Designing a minibinder against a cyanobacterial R3H domain-containing protein

The binder covers a largely nonpolar surface on an R3H domain-containing protein from Cyanophyceae, formed by helices and a glycine-containing loop.

Target sequence: MTDDPIAAGRVWLENVLALGGFKTTVAAIPSPLAEVATGYWLEIQDHSLSREQVNALLANNAQALDALQYLLNATSNLGQPREAQTAFTLELAGYRKARYAQLQEIAQQVARQVLETGQTVEIQSLTAAERRVVHTLVKTLSDRLETFSHGEEPDRRLVVQLKQQEPRALPLA

Starting binder: SEDDDDAEKELMELIDRAEDEQSEIIKKLKPQLKFLVKKKNKKDLKAVLKILKIFLENLRKKK

The structures and outcomes described here are all computed, and none has been measured.

At the start, binder helix 2 lies against target L19, Y70, T75 and L78. Helix 3 covers target V16, L17, A64, A67 and L68, along with the loop at G21 and F22. Each candidate is made from, and compared with, the best design so far, called the current lead.

Q: Binder N58 touches target F22 and hydrogen-bonds to Q53 and the backbone of G20 and G21, while binder L59 rests on target G20. What does N58E+L59V do?

A: The candidate is expected to be a stronger binder and becomes the current lead. E58 gives up the backbone bonds but keeps the bond to target Q53, lying along G21 and F22. V59 still covers target G20. Better packing may explain the gain, though neither substitution is tested alone.

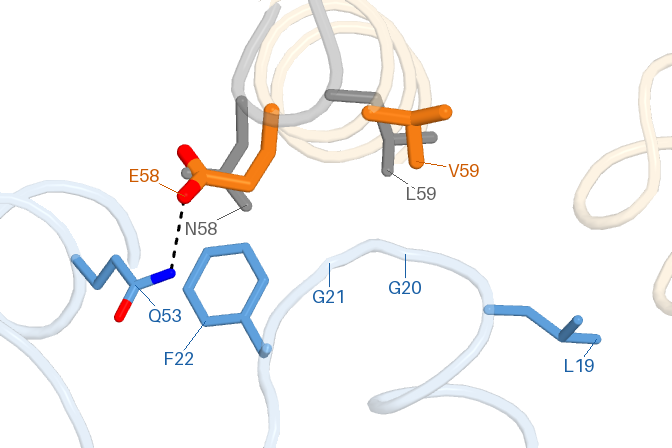
N58E+L59V beside target G20, G21, F22 and Q53, with old side chains gray, new ones orange and target residues blue. Each close-up shows one of several predicted models, with close polar atoms joined by dashes; the text counts only contacts that most of the models share.

Q: Binder E24 grazes target L19, and binder I51 sits on target A64 and A67. How does E24T+I51V fare?

A: It is inferior by the score. T24 meets target L19 and V51 touches target A67 and L68, but contact with A64 goes, and binder K28 leaves target V16. Valine may be too small here.

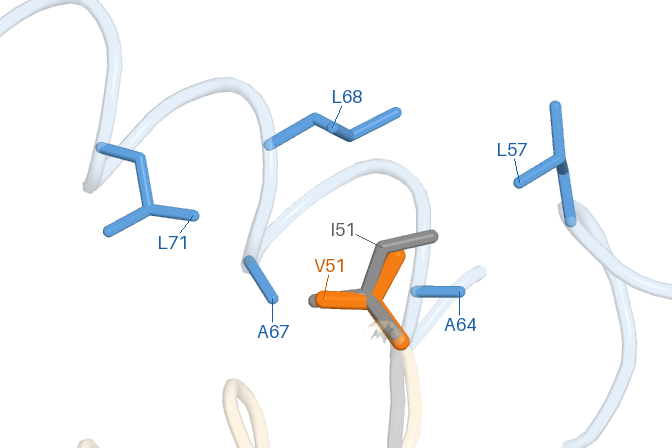
I51V among target A64, A67 and L68.

Q: Binder F55, in helix 3, nestles among target V16, L17, G20, F22 and L68. What follows from F55R?

A: A far weaker binder is expected, and no reliable complex is predicted. Arginine probably cannot bury its charge in this nonpolar hollow.

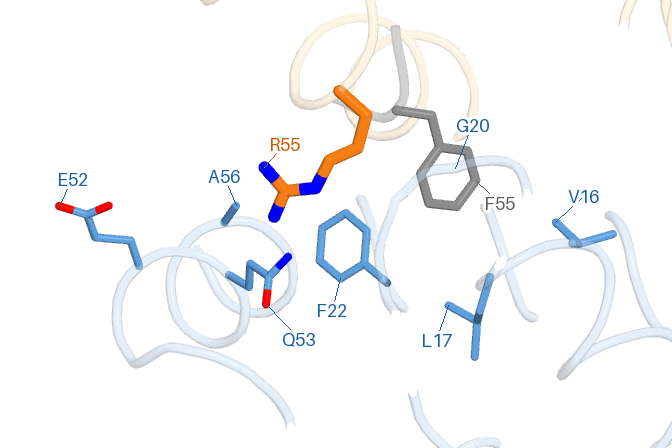
F55R laid onto the earlier pose, near target V16, L17 and F22.

Q: In helix 2, binder Q32 hydrogen-bonds to target T75 and binder L36 touches target Y70. What if they change along with F55, in Q32R+L36R+F55Y?

A: By the score this is far inferior, and the binder cannot be placed with confidence. Burying a tyrosine hydroxyl could be costly, but either arginine might also be responsible.

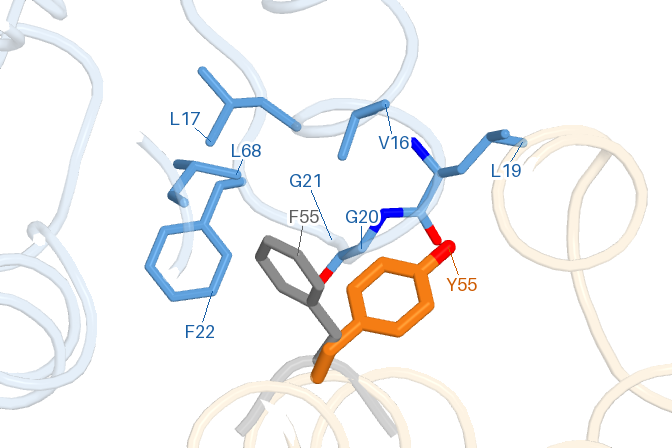
F55Y laid onto the earlier pose, near target V16, F22 and L68.

Q: Binder I25 contacts target V16 and L19, and binder I54 contacts target F22 and A56. What comes of I25L+I54W?

A: The candidate is expected to be a much weaker binder, with no dependable pose to inspect. Tryptophan may be too bulky, although the leucine could contribute.

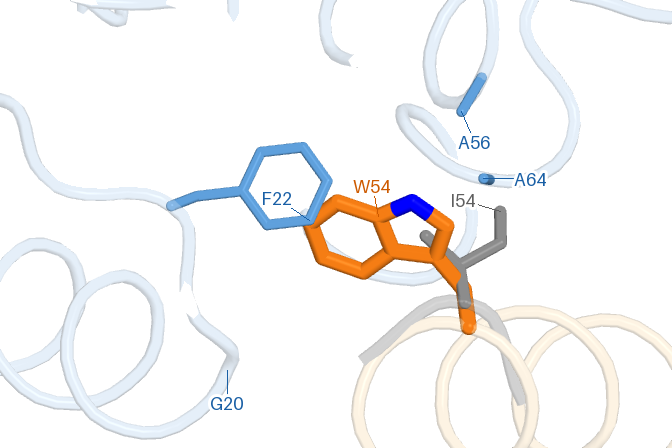
I54W laid onto the earlier pose, near target F22 and A56.

Q: Binder I51, in helix 3, still rests on target A64 and A67. What does I51L do?

A: It is far superior by the score and is carried forward. L51 keeps both contacts and reaches target L68, which binder F55 lets go. Since valine also reached L68, the likely advantage is leucine's shape, which spans the whole patch, perhaps helped by its preference for helices.

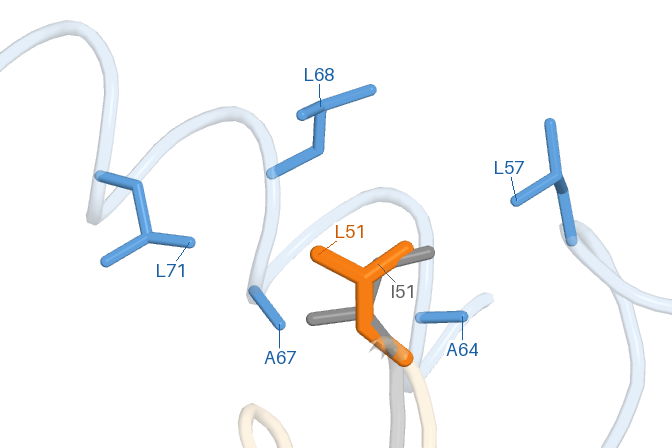
I51L among target A64, A67 and L68.

Q: Binder K53, also in helix 3, makes no lasting contact with the target. Does K53R matter?

A: The score is about level, so the current lead stays. Binder L29 picks up target V16 and L71, but R53 remains off the interface, where one positive side chain presumably serves as well as another.

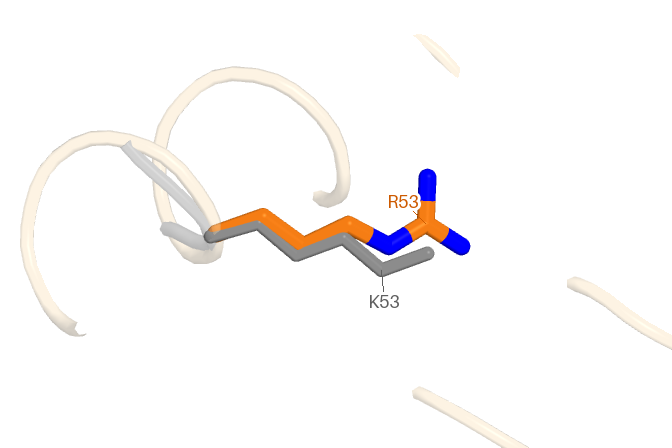
K53R, with no target residue close enough to draw.

Q: Binder I25 touches target V16 and L19, while binder L36 and V59 touch target Y70 and G20 respectively. How about I25T+L36G+V59A?

A: Expect a far weaker binder, for which no convincing pose emerges. All three substitutions remove nonpolar surface, and glycine may also loosen helix 2.

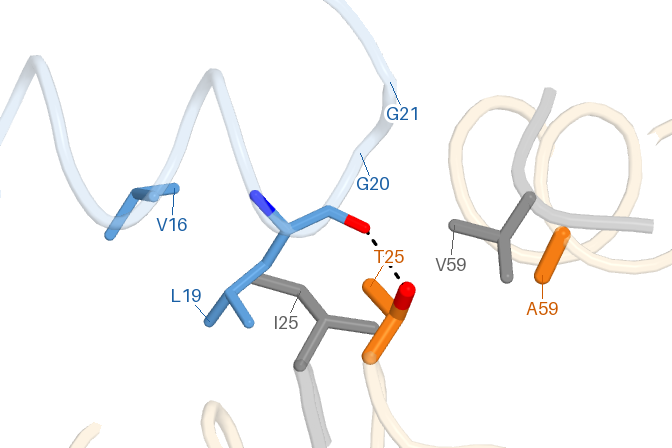
I25T+V59A laid onto the earlier pose, near target V16, L19 and G20.

Q: Binder E24, in helix 2, only brushes target L19. What happens with E24R?

A: The result is far inferior by the score. R24 has no stable target contact, so the contacts do not explain a loss this large. The charge reversal might disturb the lysine-rich binder itself.

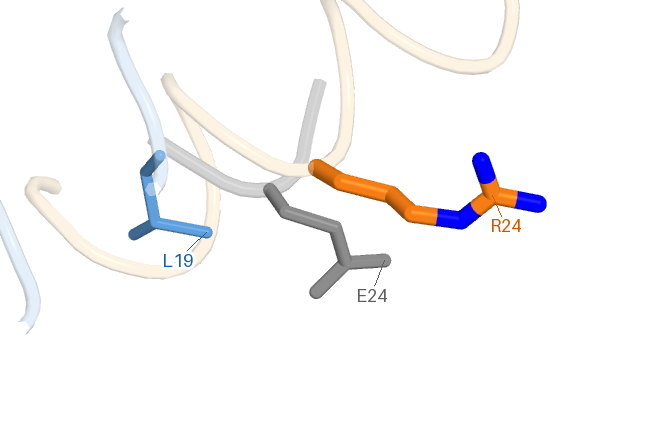
E24R near target L19.

Q: Binder K46, in helix 3, just reaches target Q63. What does K46Q bring?

A: Predicted binding is essentially unchanged, and the current lead stands. Q46 skims the same residue, suggesting that this charge matters little.

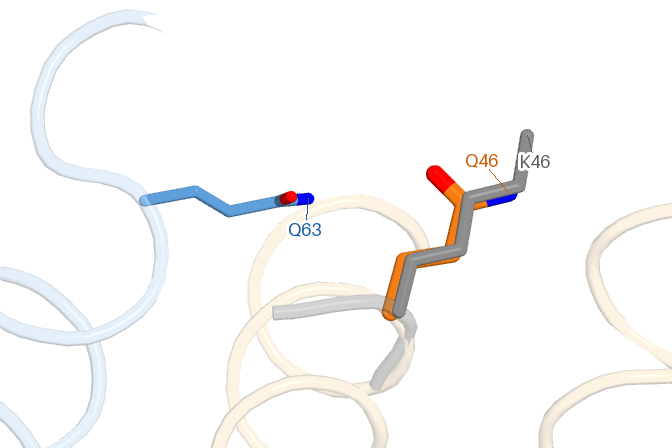
K46Q near target Q63.

Q: Binder A47 touches target A67, binder L51 spans target A64, A67 and L68, and binder I54 meets target F22 and A56. Where does A47I+L51P+I54M land?

A: It is expected to be a much weaker binder, and its placement is uncertain. Proline within helix 3 is the likeliest cause, though the other substitutions cannot be cleared.

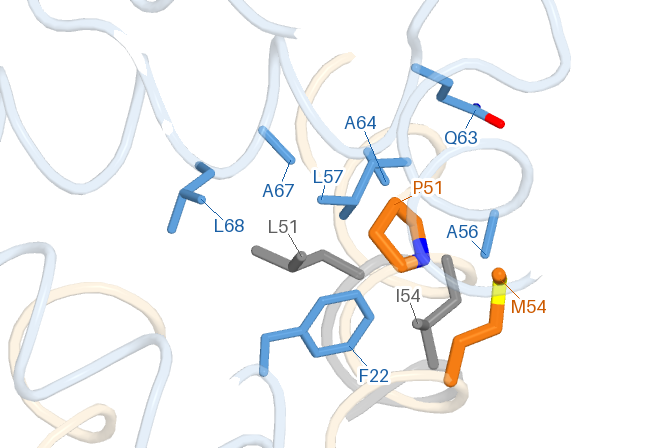
L51P+I54M laid onto the earlier pose, near target F22, A56, A64 and A67.

Q: Binder Q32 hydrogen-bonds to target T75, binder K46 skims target Q63, and binder K62 grazes target G21 and K23. What about Q32E+K46Q+K62Q?

A: Superior by the score, this becomes the current lead. E32 keeps the bond to target T75, and Q62 settles on target G21, hydrogen-bonding to its backbone. Binder L29 gains target V16 and L71, and binder F35 gains target L78. K46Q alone was neutral, so the benefit probably lies with the other two, plausibly in the new backbone bond.

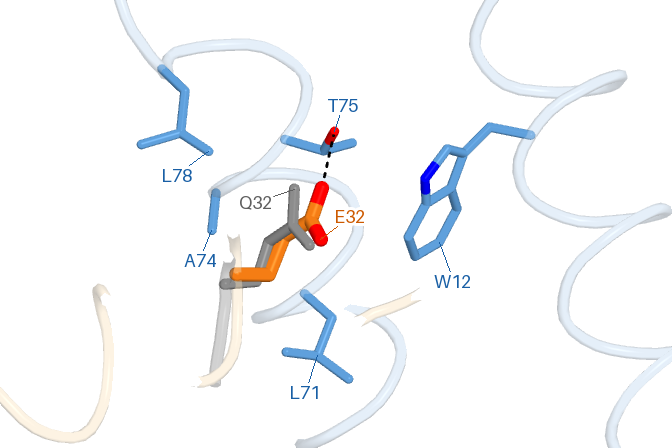
Q32E near target L71, T75 and L78.

Q: Binder Q22 sits in a loop without lasting target contact, and binder A47 now touches target Q63. How does Q22S+A47F compare?

A: A far weaker binder is expected. S22 stays off the target, and F47 meets target Y70. Binder V48, K50 and F55 lose target A67, Q63 and L17 respectively, as though the large ring displaces helix 3.

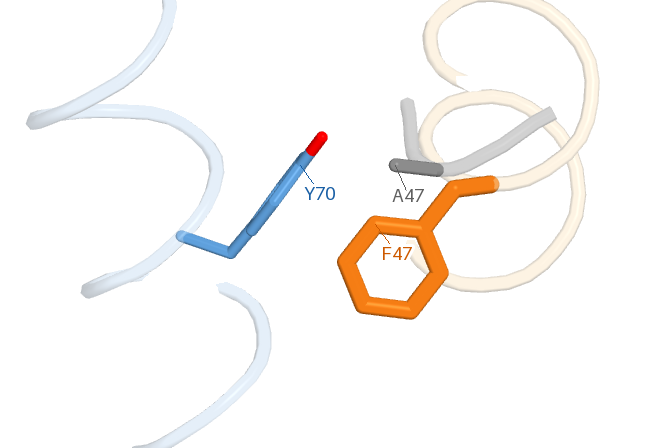
A47F near target Y70, with the old binder laid onto the new pose.

Q: Binder K28 lies across target V16 and L19, and binder L36 against target Y70. What does K28L+L36E achieve?

A: By the score it is far inferior. L28 keeps the same partners, and binder E36 and K39 hydrogen-bond to target Y70, but binder L29 and V48 lose target L71 and A67 respectively. The new polar bonds apparently fail to repay the lost packing.

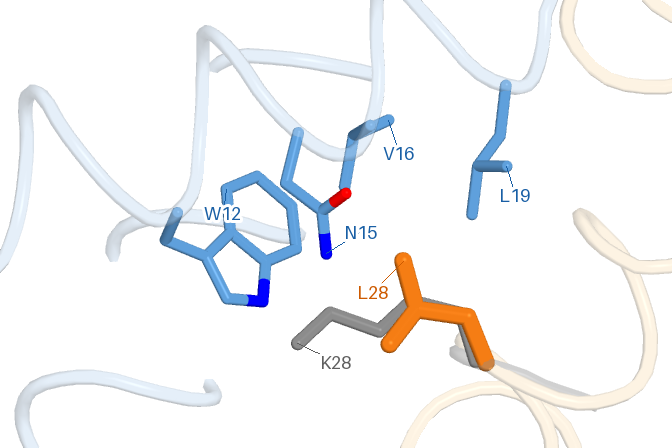
K28L near target V16 and L19.

Q: Binder K50 leans on target Q63, while binder L56 has no consistent target contact. What results from K50D+L56A?

A: The candidate is expected to be a weaker binder. D50 hydrogen-bonds to target Q63, yet binder L29, V48 and F55 lose target L71, A67 and L17 respectively. Aspartate may destabilize helix 3, or L56 may support the binder's fold.

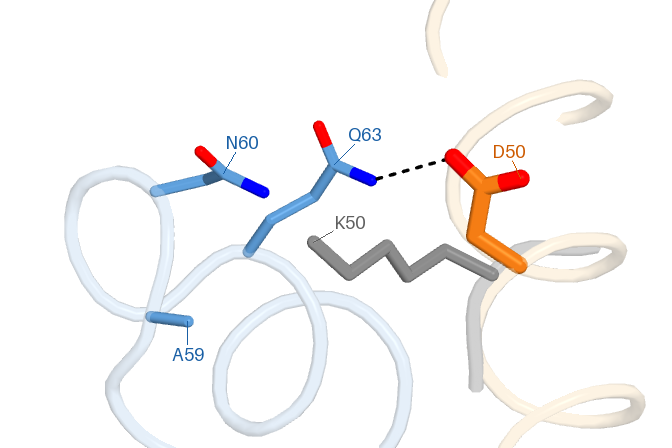
K50D near target N60 and Q63.

Q: Binder D44 contacts target Y70, and binder A47 contacts target Q63. What is the effect of D44N+A47F?

A: It proves far inferior by the score and yields no trustworthy complex. Crowding by phenylalanine is again plausible, though D44N may share the blame.

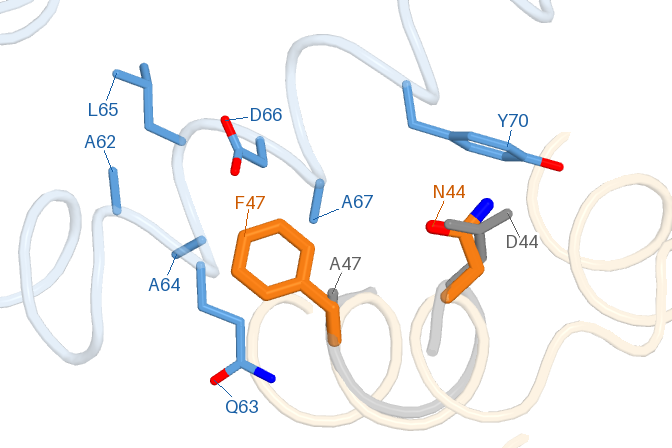
D44N+A47F laid onto the earlier pose, near target Q63, A67 and Y70.

Q: With binder Q22 off the interface and binder A47 and K50 both on target Q63, how does Q22S+A47F+K50D do?

A: It is expected to be a far weaker binder. F47 presses on target Q63, D66 and A67, while binder D50 and D44 hydrogen-bond to target Q63 and Y70 respectively. Binder V48 and I54 lose target A67 and A56, and binder F55 trades target L17 for L68. Bulk at position 47 seems to unseat the helix, although A47F is never tested alone.

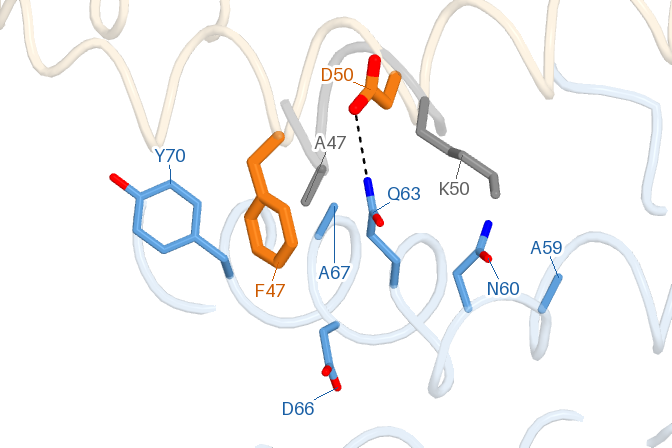
A47F+K50D near target Q63, D66 and A67.

The best design carries Q32E+K46Q+I51L+N58E+L59V+K62Q. It is far superior to the start by the score, and its interface is predicted with confidence.

Final binder: SEDDDDAEKELMELIDRAEDEQSEIIKKLKPELKFLVKKKNKKDLQAVLKLLKIFLEEVRKQK

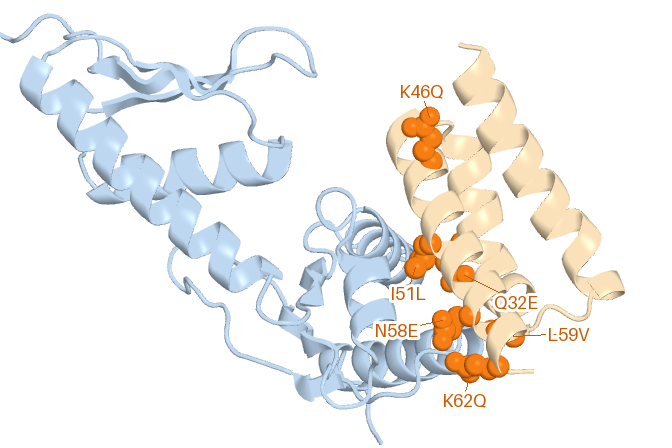
The final complex, with the target pale blue, the binder pale orange and side chains that differ from the start as orange spheres.

The predictions favor a closely fitted nonpolar face on binder helix 3. The clearest evidence is for leucine at 51, over target A64, A67 and L68, and phenylalanine at 55, among target V16, L17, G20 and F22. Binder V48, I54 and V59 extend this face, while I25, K28, L29, F35 and L36 add packing from helix 2. At the rim, the favored design uses polar side chains, with binder E32, E58 and Q62 hydrogen-bonding to target T75, Q53 and the G21 backbone respectively.

The predictions disfavor arginine at binder positions 24 and 55. Less certainly, because the substitutions come in groups, they disfavor bulky rings at 47 or 54, proline at 51, charge or glycine at 36, and new hydrogen bonds gained at the expense of nonpolar packing.